Designing a minibinder against an archaeal nucleotidyltransferase domain protein

The target is a nucleotidyltransferase domain-containing protein from the TACK group, possibly just one domain of it: MKISYHRVSVEDVSRKLREILSGIAGVKIAVLFGSVLRRNIVRDLDVGIVMEPEPDLKELIKVSNAIEDELGIPVDLVPLRRTPPKLRLKALSSGRRLVVRDQMLYAFLLSEALSETVDVDLKLKYMHAKF

The starting design is a 78-residue minibinder: MEELLEDFRRRFVRALDELDDDDDEDIEEAFKEFFIEFVEVLADRYPGIDNEEFIDMALKFFDFLSRKFDEAVRRRRQ

The predicted pose of the binder on its target:
Amino acid sequence: MKISYHRVSVEDVSRKLREILSGIAGVKIAVLFGSVLRRNIVRDLDVGIVMEPEPDLKELIKVSNAIEDELGIPVDLVPLRRTPPKLRLKALSSGRRLVVRDQMLYAFLLSEALSETVDVDLKLKYMHAKF
Amino acid sequence: MEELLEDFRRRFVRALDELDDDDDEDIEEAFKEFFIEFVEVLADRYPGIDNEEFIDMALKFFDFLSRKFDEAVRRRRQ
């Protein structure tokens, strides 16, 4: 068995992903995040996505497989509205943008992800301080 | 565009000084209000802005607000 390592710049991967994802009308936001931002050899690509209407699992698998067929690299589509707030915050603040069809939605999701993350941290802090 | 960013940075620092004795929830609310206002003014003032440039500016202000929030929370902790 042969494992293919691609010396793929994030620019090349981003360009191809932009082309594919821009062809999907329901995709409002897509960001590339995870190990590909730090490494030039990866087994898969993490793509955070916001779709309207919100996709079910079957839709996510279908889109992920279609992208994988085009790229030859497995793609993990992560629905950002349903991820933990810390991961959503990292994806939106530090991810590489592929598709942004609604920039105000992007900004609101970023703000809400921080607010949810801070609320969890503050609640833990207050619980400890009351002891 | 940089002038707008600097104006909002100064306005937030002033607002933090007025909230100095309030709890962390008030500071978080100010963070959210200032961030949303910034992005709304940015979009209104620069209607031809492309999405990439808009998000880059929004993230610059977001990073600034995040640093000031952490500083303010640490200061209140003693």

The binder's second and third helices lie against a mostly helical face of the target. This face offers nonpolar side chains such as M104, A107, F108, L110 and L114, along with polar ones such as R97, Q103 and E112. Nothing here has been measured: the structures and all effects on binding are a model's predictions. Each step makes one or more substitutions in the running best, which at first is the starting design.

Step 1. Q: Binder K32, in helix 2, forms a salt bridge with target E112. How does K32F change predicted affinity? A: It probably lowers it. The model cannot place this variant on the target with confidence, so there are no new contacts to read. Losing the charge pair could contribute, but that is a guess. K32 stays.

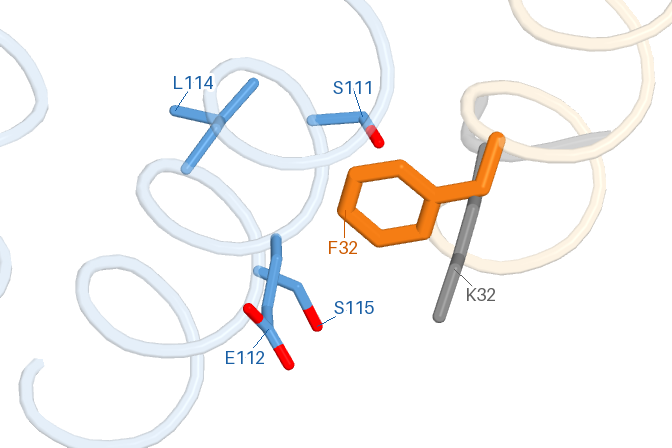
K32F near target S111, E112, L114 and S115, with the old side chain gray, the new one orange and the target's residues blue. In every panel, a dashed line is a polar contact in that particular model; some don't hold up in repeat predictions, and the text doesn't count them.

Step 2. Q: Binder E52, in helix 3, forms a salt bridge with target R97. Is the E52N variant predicted to bind more tightly than the running best? A: Yes, it is, and E52N is carried forward. N52 makes a hydrogen bond to R97. Binder D56 already pairs with that arginine, so a neutral amide may serve better than another carboxylate close by.

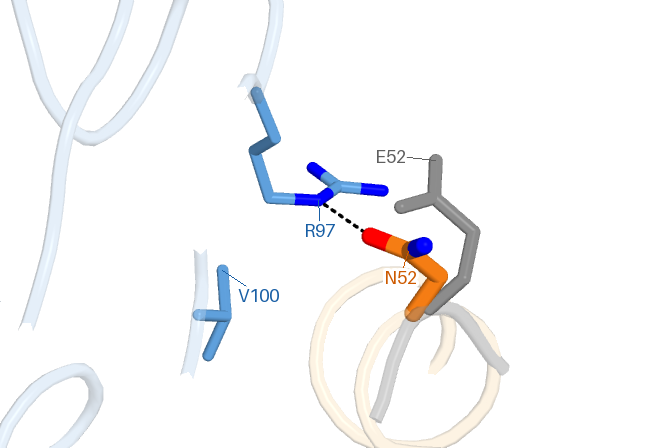
E52N with target R97 and V100.

Step 3. Q: In the updated design, binder K32 rests against target S115. Is K32F a predicted upgrade here? A: No, a downgrade. Again the variant has no reliable modelled position. The lysine has no salt bridge to lose this time, so a broken charge pair cannot be the whole explanation.

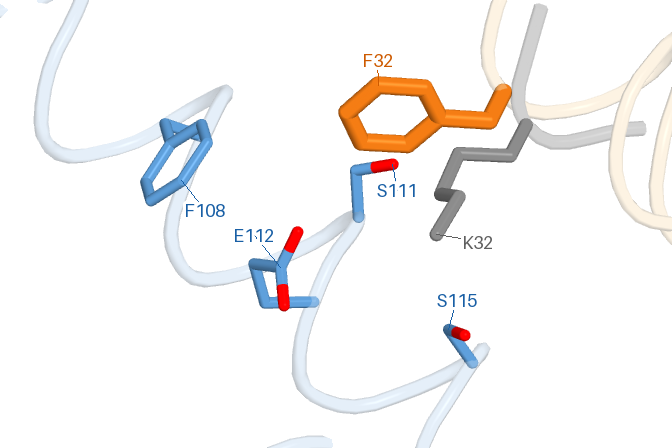
K32F with target F108, S111, E112 and S115.

Step 4. Q: Binder A43, in helix 2, only grazes target M104. Which way does predicted binding move with A43N? A: Upward, and the substitution is kept. N43 lies against M104 and forms a hydrogen bond with target Q103. Asparagine seems to add just enough reach, with an amide that complements the glutamine's.

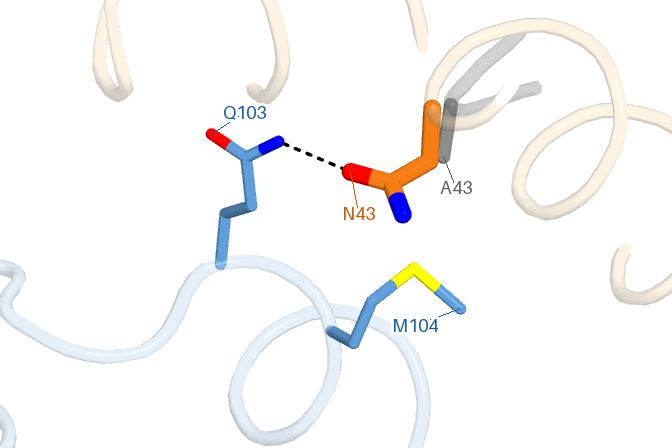
A43N with target Q103 and M104.

Step 5. Q: Binder K32 now just brushes target S111 and S115. How does K32F change predicted affinity in this setting? A: It probably lowers it. The ring settles against target S111, L114 and S115, yet the variant is dropped. The contacts do not explain the loss, and they show that touching more of the target need not help.

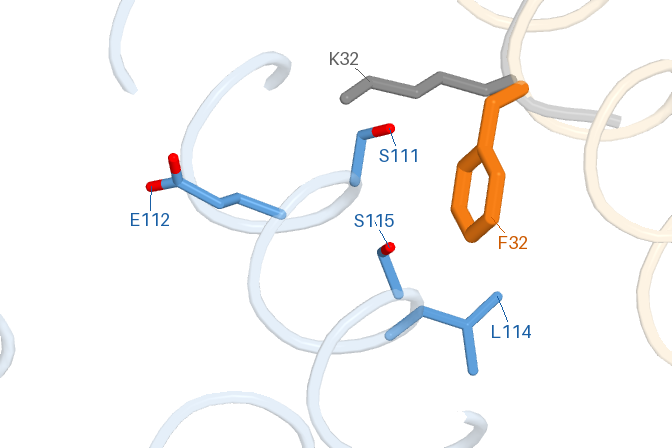
K32F with target S111, E112, L114 and S115.

Step 6. Q: Binder N43 hydrogen-bonds to target Q103 and contacts M104. Should the N43F variant bind more tightly than the running best? A: No, predicted binding is far weaker, and N43 stays. F43 touches both residues but cannot form the hydrogen bond. Binder N51 picks up a bond to Q103, evidently without making up the difference. The position probably favors a compact polar group over a bulky ring.

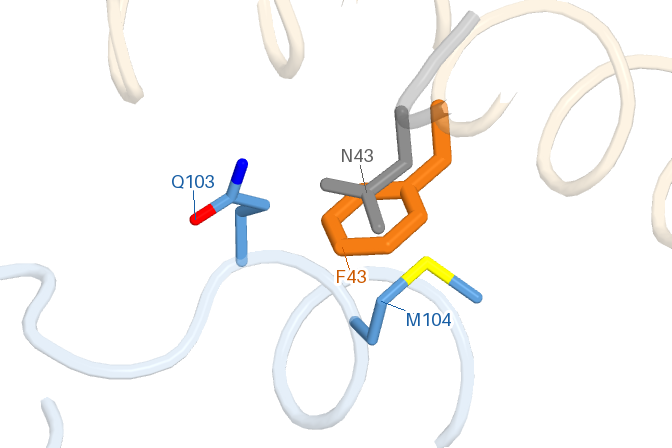
N43F with target Q103 and M104.

Step 7. Q: Binder D56, in helix 3, has a salt bridge to target R97. Is D56E an upgrade in the model? A: No, a downgrade, so D56 remains. E56 makes the same salt bridge, which leaves the contacts silent on the cause. The longer side chain may pay more, in lost flexibility, to hold the same interaction.

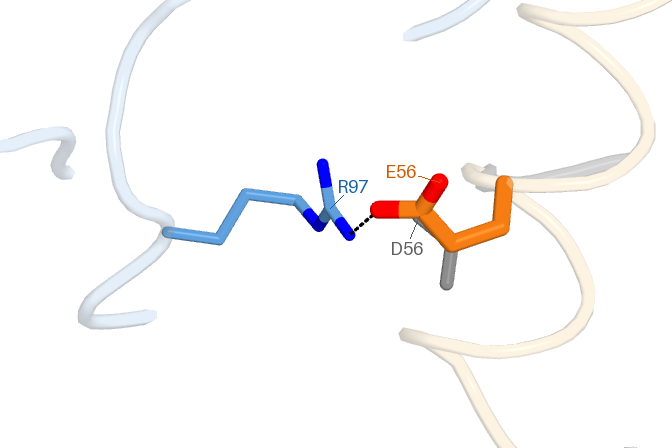
D56E with target R97.

Step 8. Q: Binder F54, in helix 3, lies against target Q103 and M104. In which direction does F54A shift predicted binding? A: Sharply downward, and F54 is retained. A54 scarcely reaches Q103, and the contacts of helix 2 rearrange. Binder F35 trades target S111 for L110, I36 gains A107, and E40 gains M104 while N43 loses it. The ring probably both fills space and supports the neighboring helix.

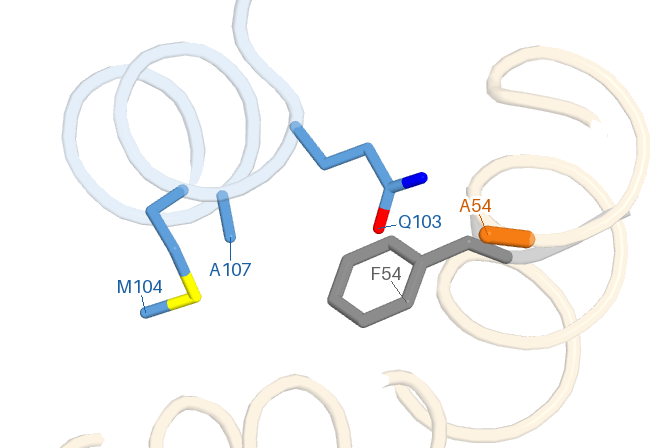
F54A with target Q103, M104 and A107.

Step 9. Q: Binder F62, in helix 3, contacts target L89, L110 and L114. What does F62M do to predicted affinity? A: It probably raises it, and M62 joins the running best. Methionine keeps L110 and L114 but gives up L89, while binder F54 gains contact with target A107. A flexible nonpolar chain may fit among these leucines more easily than a rigid ring.

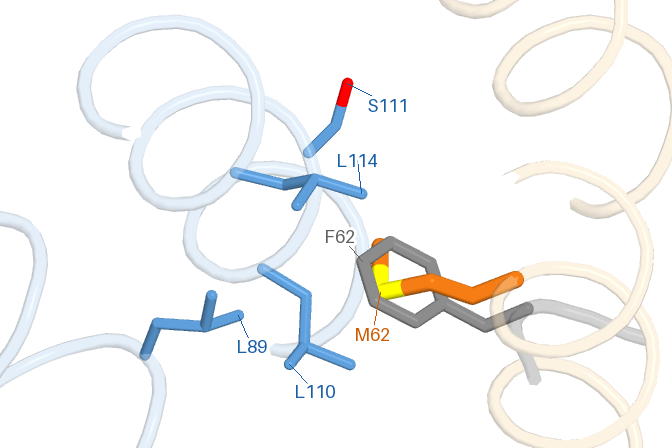
F62M with target L89, L110, S111 and L114.

Step 10. Q: Binder F35, in helix 2, sits against target A107 and S111. In helix 3, D63 has no lasting target contact and S66 grazes target L114. Is F35Y+D63R+S66V predicted to bind more tightly than the running best? A: Yes, and all three are carried forward. Y35 keeps the old contacts and adds a hydrogen bond to the backbone of A107. R63 lies along target M127 and hydrogen-bonds to its backbone, and V66 nestles against target L114, K123 and L124. Meanwhile binder D24 loses target L122, and E28 loses S115 and V118. The new backbone bonds and nonpolar contacts plausibly outweigh those losses, but no single substitution can be given the credit.

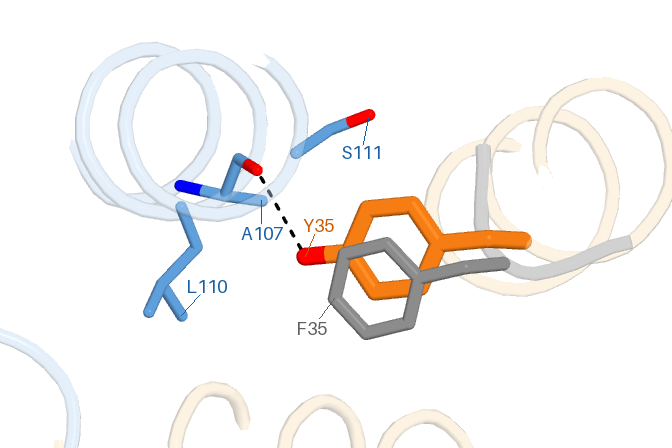
F35Y with target A107, L110 and S111.

Step 11. Q: Binder K32 makes only glancing contact with target S115. Is K32R a predicted upgrade? A: No, more of a sidegrade, so K32 stays. R32 hydrogen-bonds to S115, while binder D70 comes close to the like-charged target D121. These effects may cancel, or a bond at the interface's edge may simply be worth little.

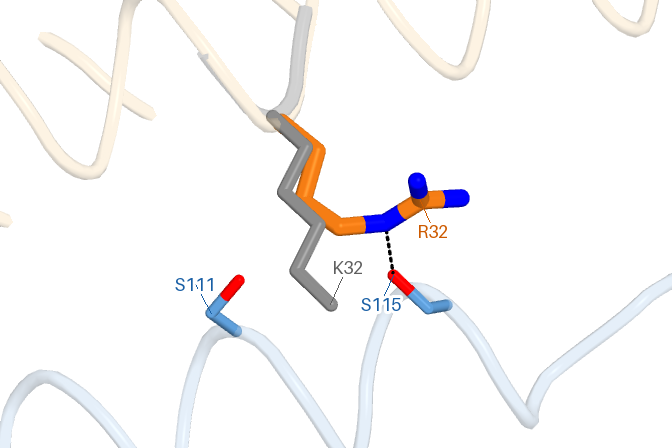
K32R with target S111 and S115.

Step 12. Q: Binder D24 and I27, in helix 2, have no stable hold on the target, while I55, in helix 3, contacts target R97, V100 and Y106. Which way does predicted binding go with D24E+I27L+I55V? A: It barely moves, and the set is not adopted. E24 and L27 remain unengaged, and the shorter V55 keeps R97 and Y106 but loses V100. These conservative changes appear to leave the important contacts intact.

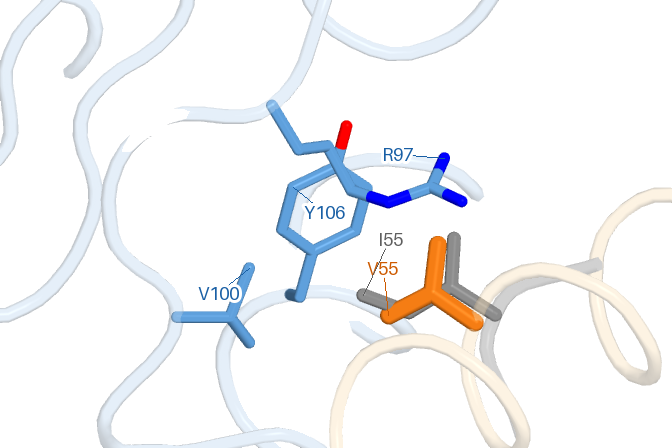
I55V with target R97, V100 and Y106.

Step 13. Q: Binder N43 still bonds to target Q103 and touches M104. How does N43F change predicted affinity in the current design? A: It probably lowers it a great deal, and N43 stays. F43 again contacts both residues without the hydrogen bond. Binder Y35 loses its packing against target A107, while F54 gains that contact. A large loss in two backgrounds strengthens the case for a small amide here.

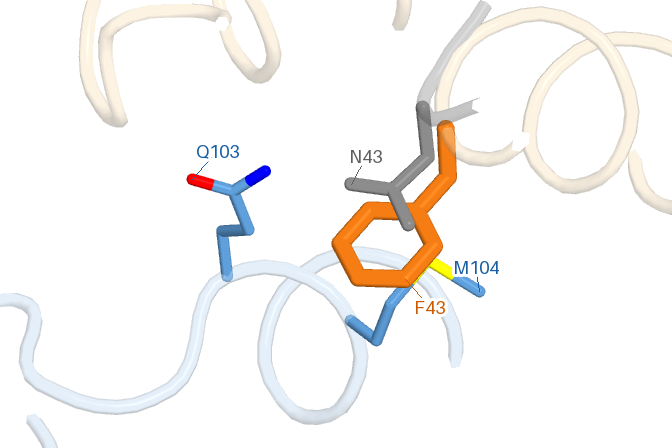
N43F with target Q103 and M104.

Step 14. Q: Binder I55 rests against target R97, V100 and Y106. With I55V alone, is the variant expected to bind more tightly than the running best? A: No, predicted binding is essentially unchanged, and I55 stays. Valine again loses only V100, which suggests that isoleucine's extra carbon contributes little.

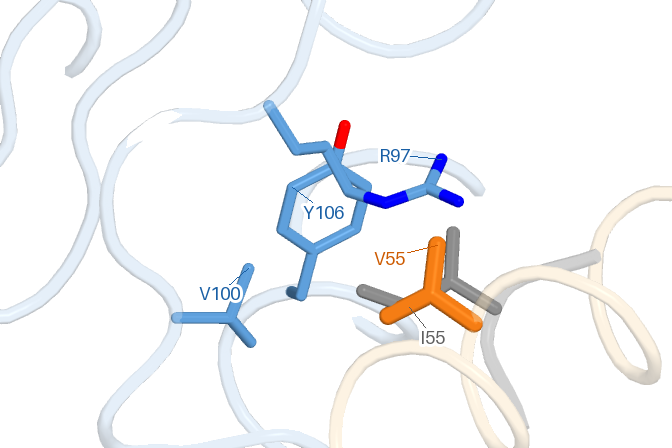
I55V with target R97, V100 and Y106.

Step 15. Q: Binder E25, in helix 2, makes no consistent target contact, K32 skims target S115, and I55 meets target R97, V100 and Y106. Is E25R+K32F+I55V a predicted upgrade? A: No, another sidegrade, and none of the three is kept. R25 stays unengaged, F32 lies against target S111, L114 and S115, and V55 loses V100. The earlier penalty for K32F does not appear. The improved background or the accompanying substitutions could be responsible, and this step cannot tell them apart.

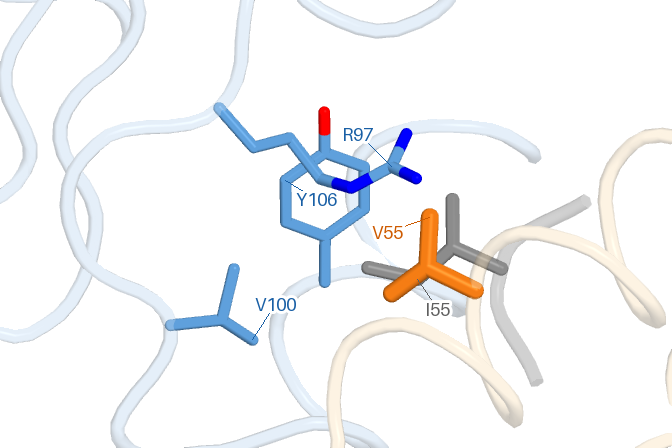
I55V with target R97, V100 and Y106.

Step 16. Q: Binder M62 now contacts target L110, L114 and M127. In which direction does M62Y move predicted binding? A: Steeply downward, so M62 remains. Y62 keeps L110 and L114 but touches L89 in place of M127, and binder V66 loses L114. Both aromatics tried here reach L89 and fare worse than methionine, so a ring probably crowds this spot. Tyrosine may also pay for putting a hydroxyl among leucines.

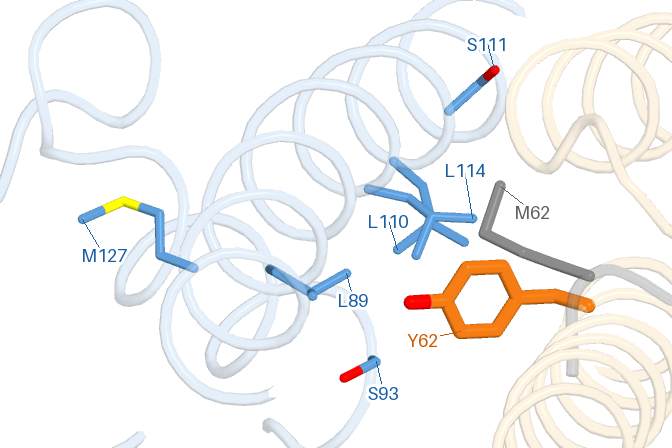
M62Y with target L89, S93, L110, S111, L114 and M127.

Step 17. Q: Binder E40, in helix 2, lightly touches target M104. How does E40H change predicted affinity? A: It probably leaves it unchanged, and E40 stays. H40 makes fuller contact with M104. Binder E28 gains a salt bridge to target K123 and F54 gains A107, but D70 approaches the like-charged target D121. The gains may be small, or offset by that repulsion.

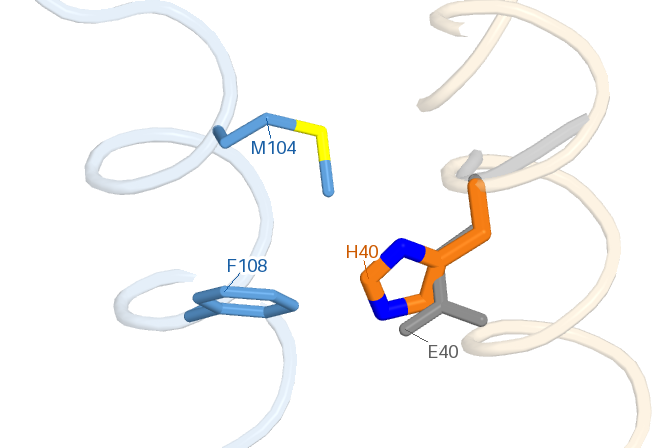
E40H with target M104 and F108.

The best design overall is the one from step 10, with F35Y+A43N+E52N+F62M+D63R+S66V. It is predicted to bind far better than the starting design, and its interface is modelled with confidence.

Its sequence is: MEELLEDFRRRFVRALDELDDDDDEDIEEAFKEFYIEFVEVLNDRYPGIDNNEFIDMALKFMRFLVRKFDEAVRRRRQ

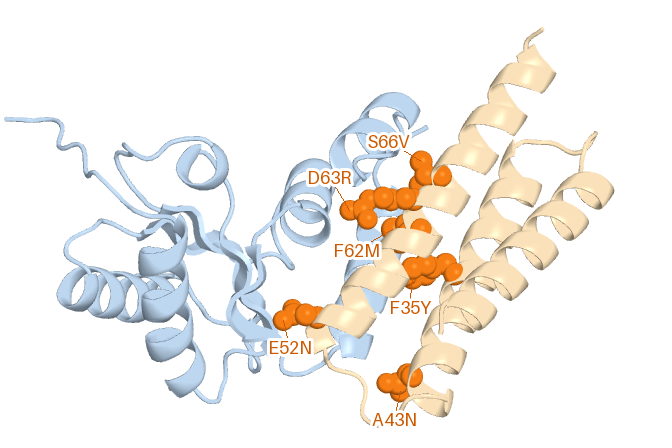
The final complex, with the target pale blue, the binder pale orange and the side chains that differ from the start as orange spheres.

What does this target want from a binder? The predictions favor a nonpolar center fitted to its helical face. Binder F54 supplies bulk against target Q103 and M104, and flexible M62 fits against target L110, L114 and M127. Binder F31, I36, V39, I55 and L59 complete the surface, with valine about as good as isoleucine at 55.

At one end, the predictions favor short polar side chains: binder N43 for target Q103, N51 for the backbone of V100, and neutral N52 beside acidic D56 for R97. Binder Y35, R63 and V66 are favored as a group, adding hydrogen bonds to the target backbone at A107 and M127 and nonpolar contact around L114 and L124. Binder R67 and D70 extend that end of the interface to target A129, F131 and L124.

The predictions argue against phenylalanine at binder position 43, aromatic rings at 62, shrinking F54 to alanine and lengthening D56 to glutamate. Phenylalanine at 32 is harmful alone in the earlier designs and at best neutral in combination, and the changes tried at 24, 25, 27 and 40 bring no predicted gain.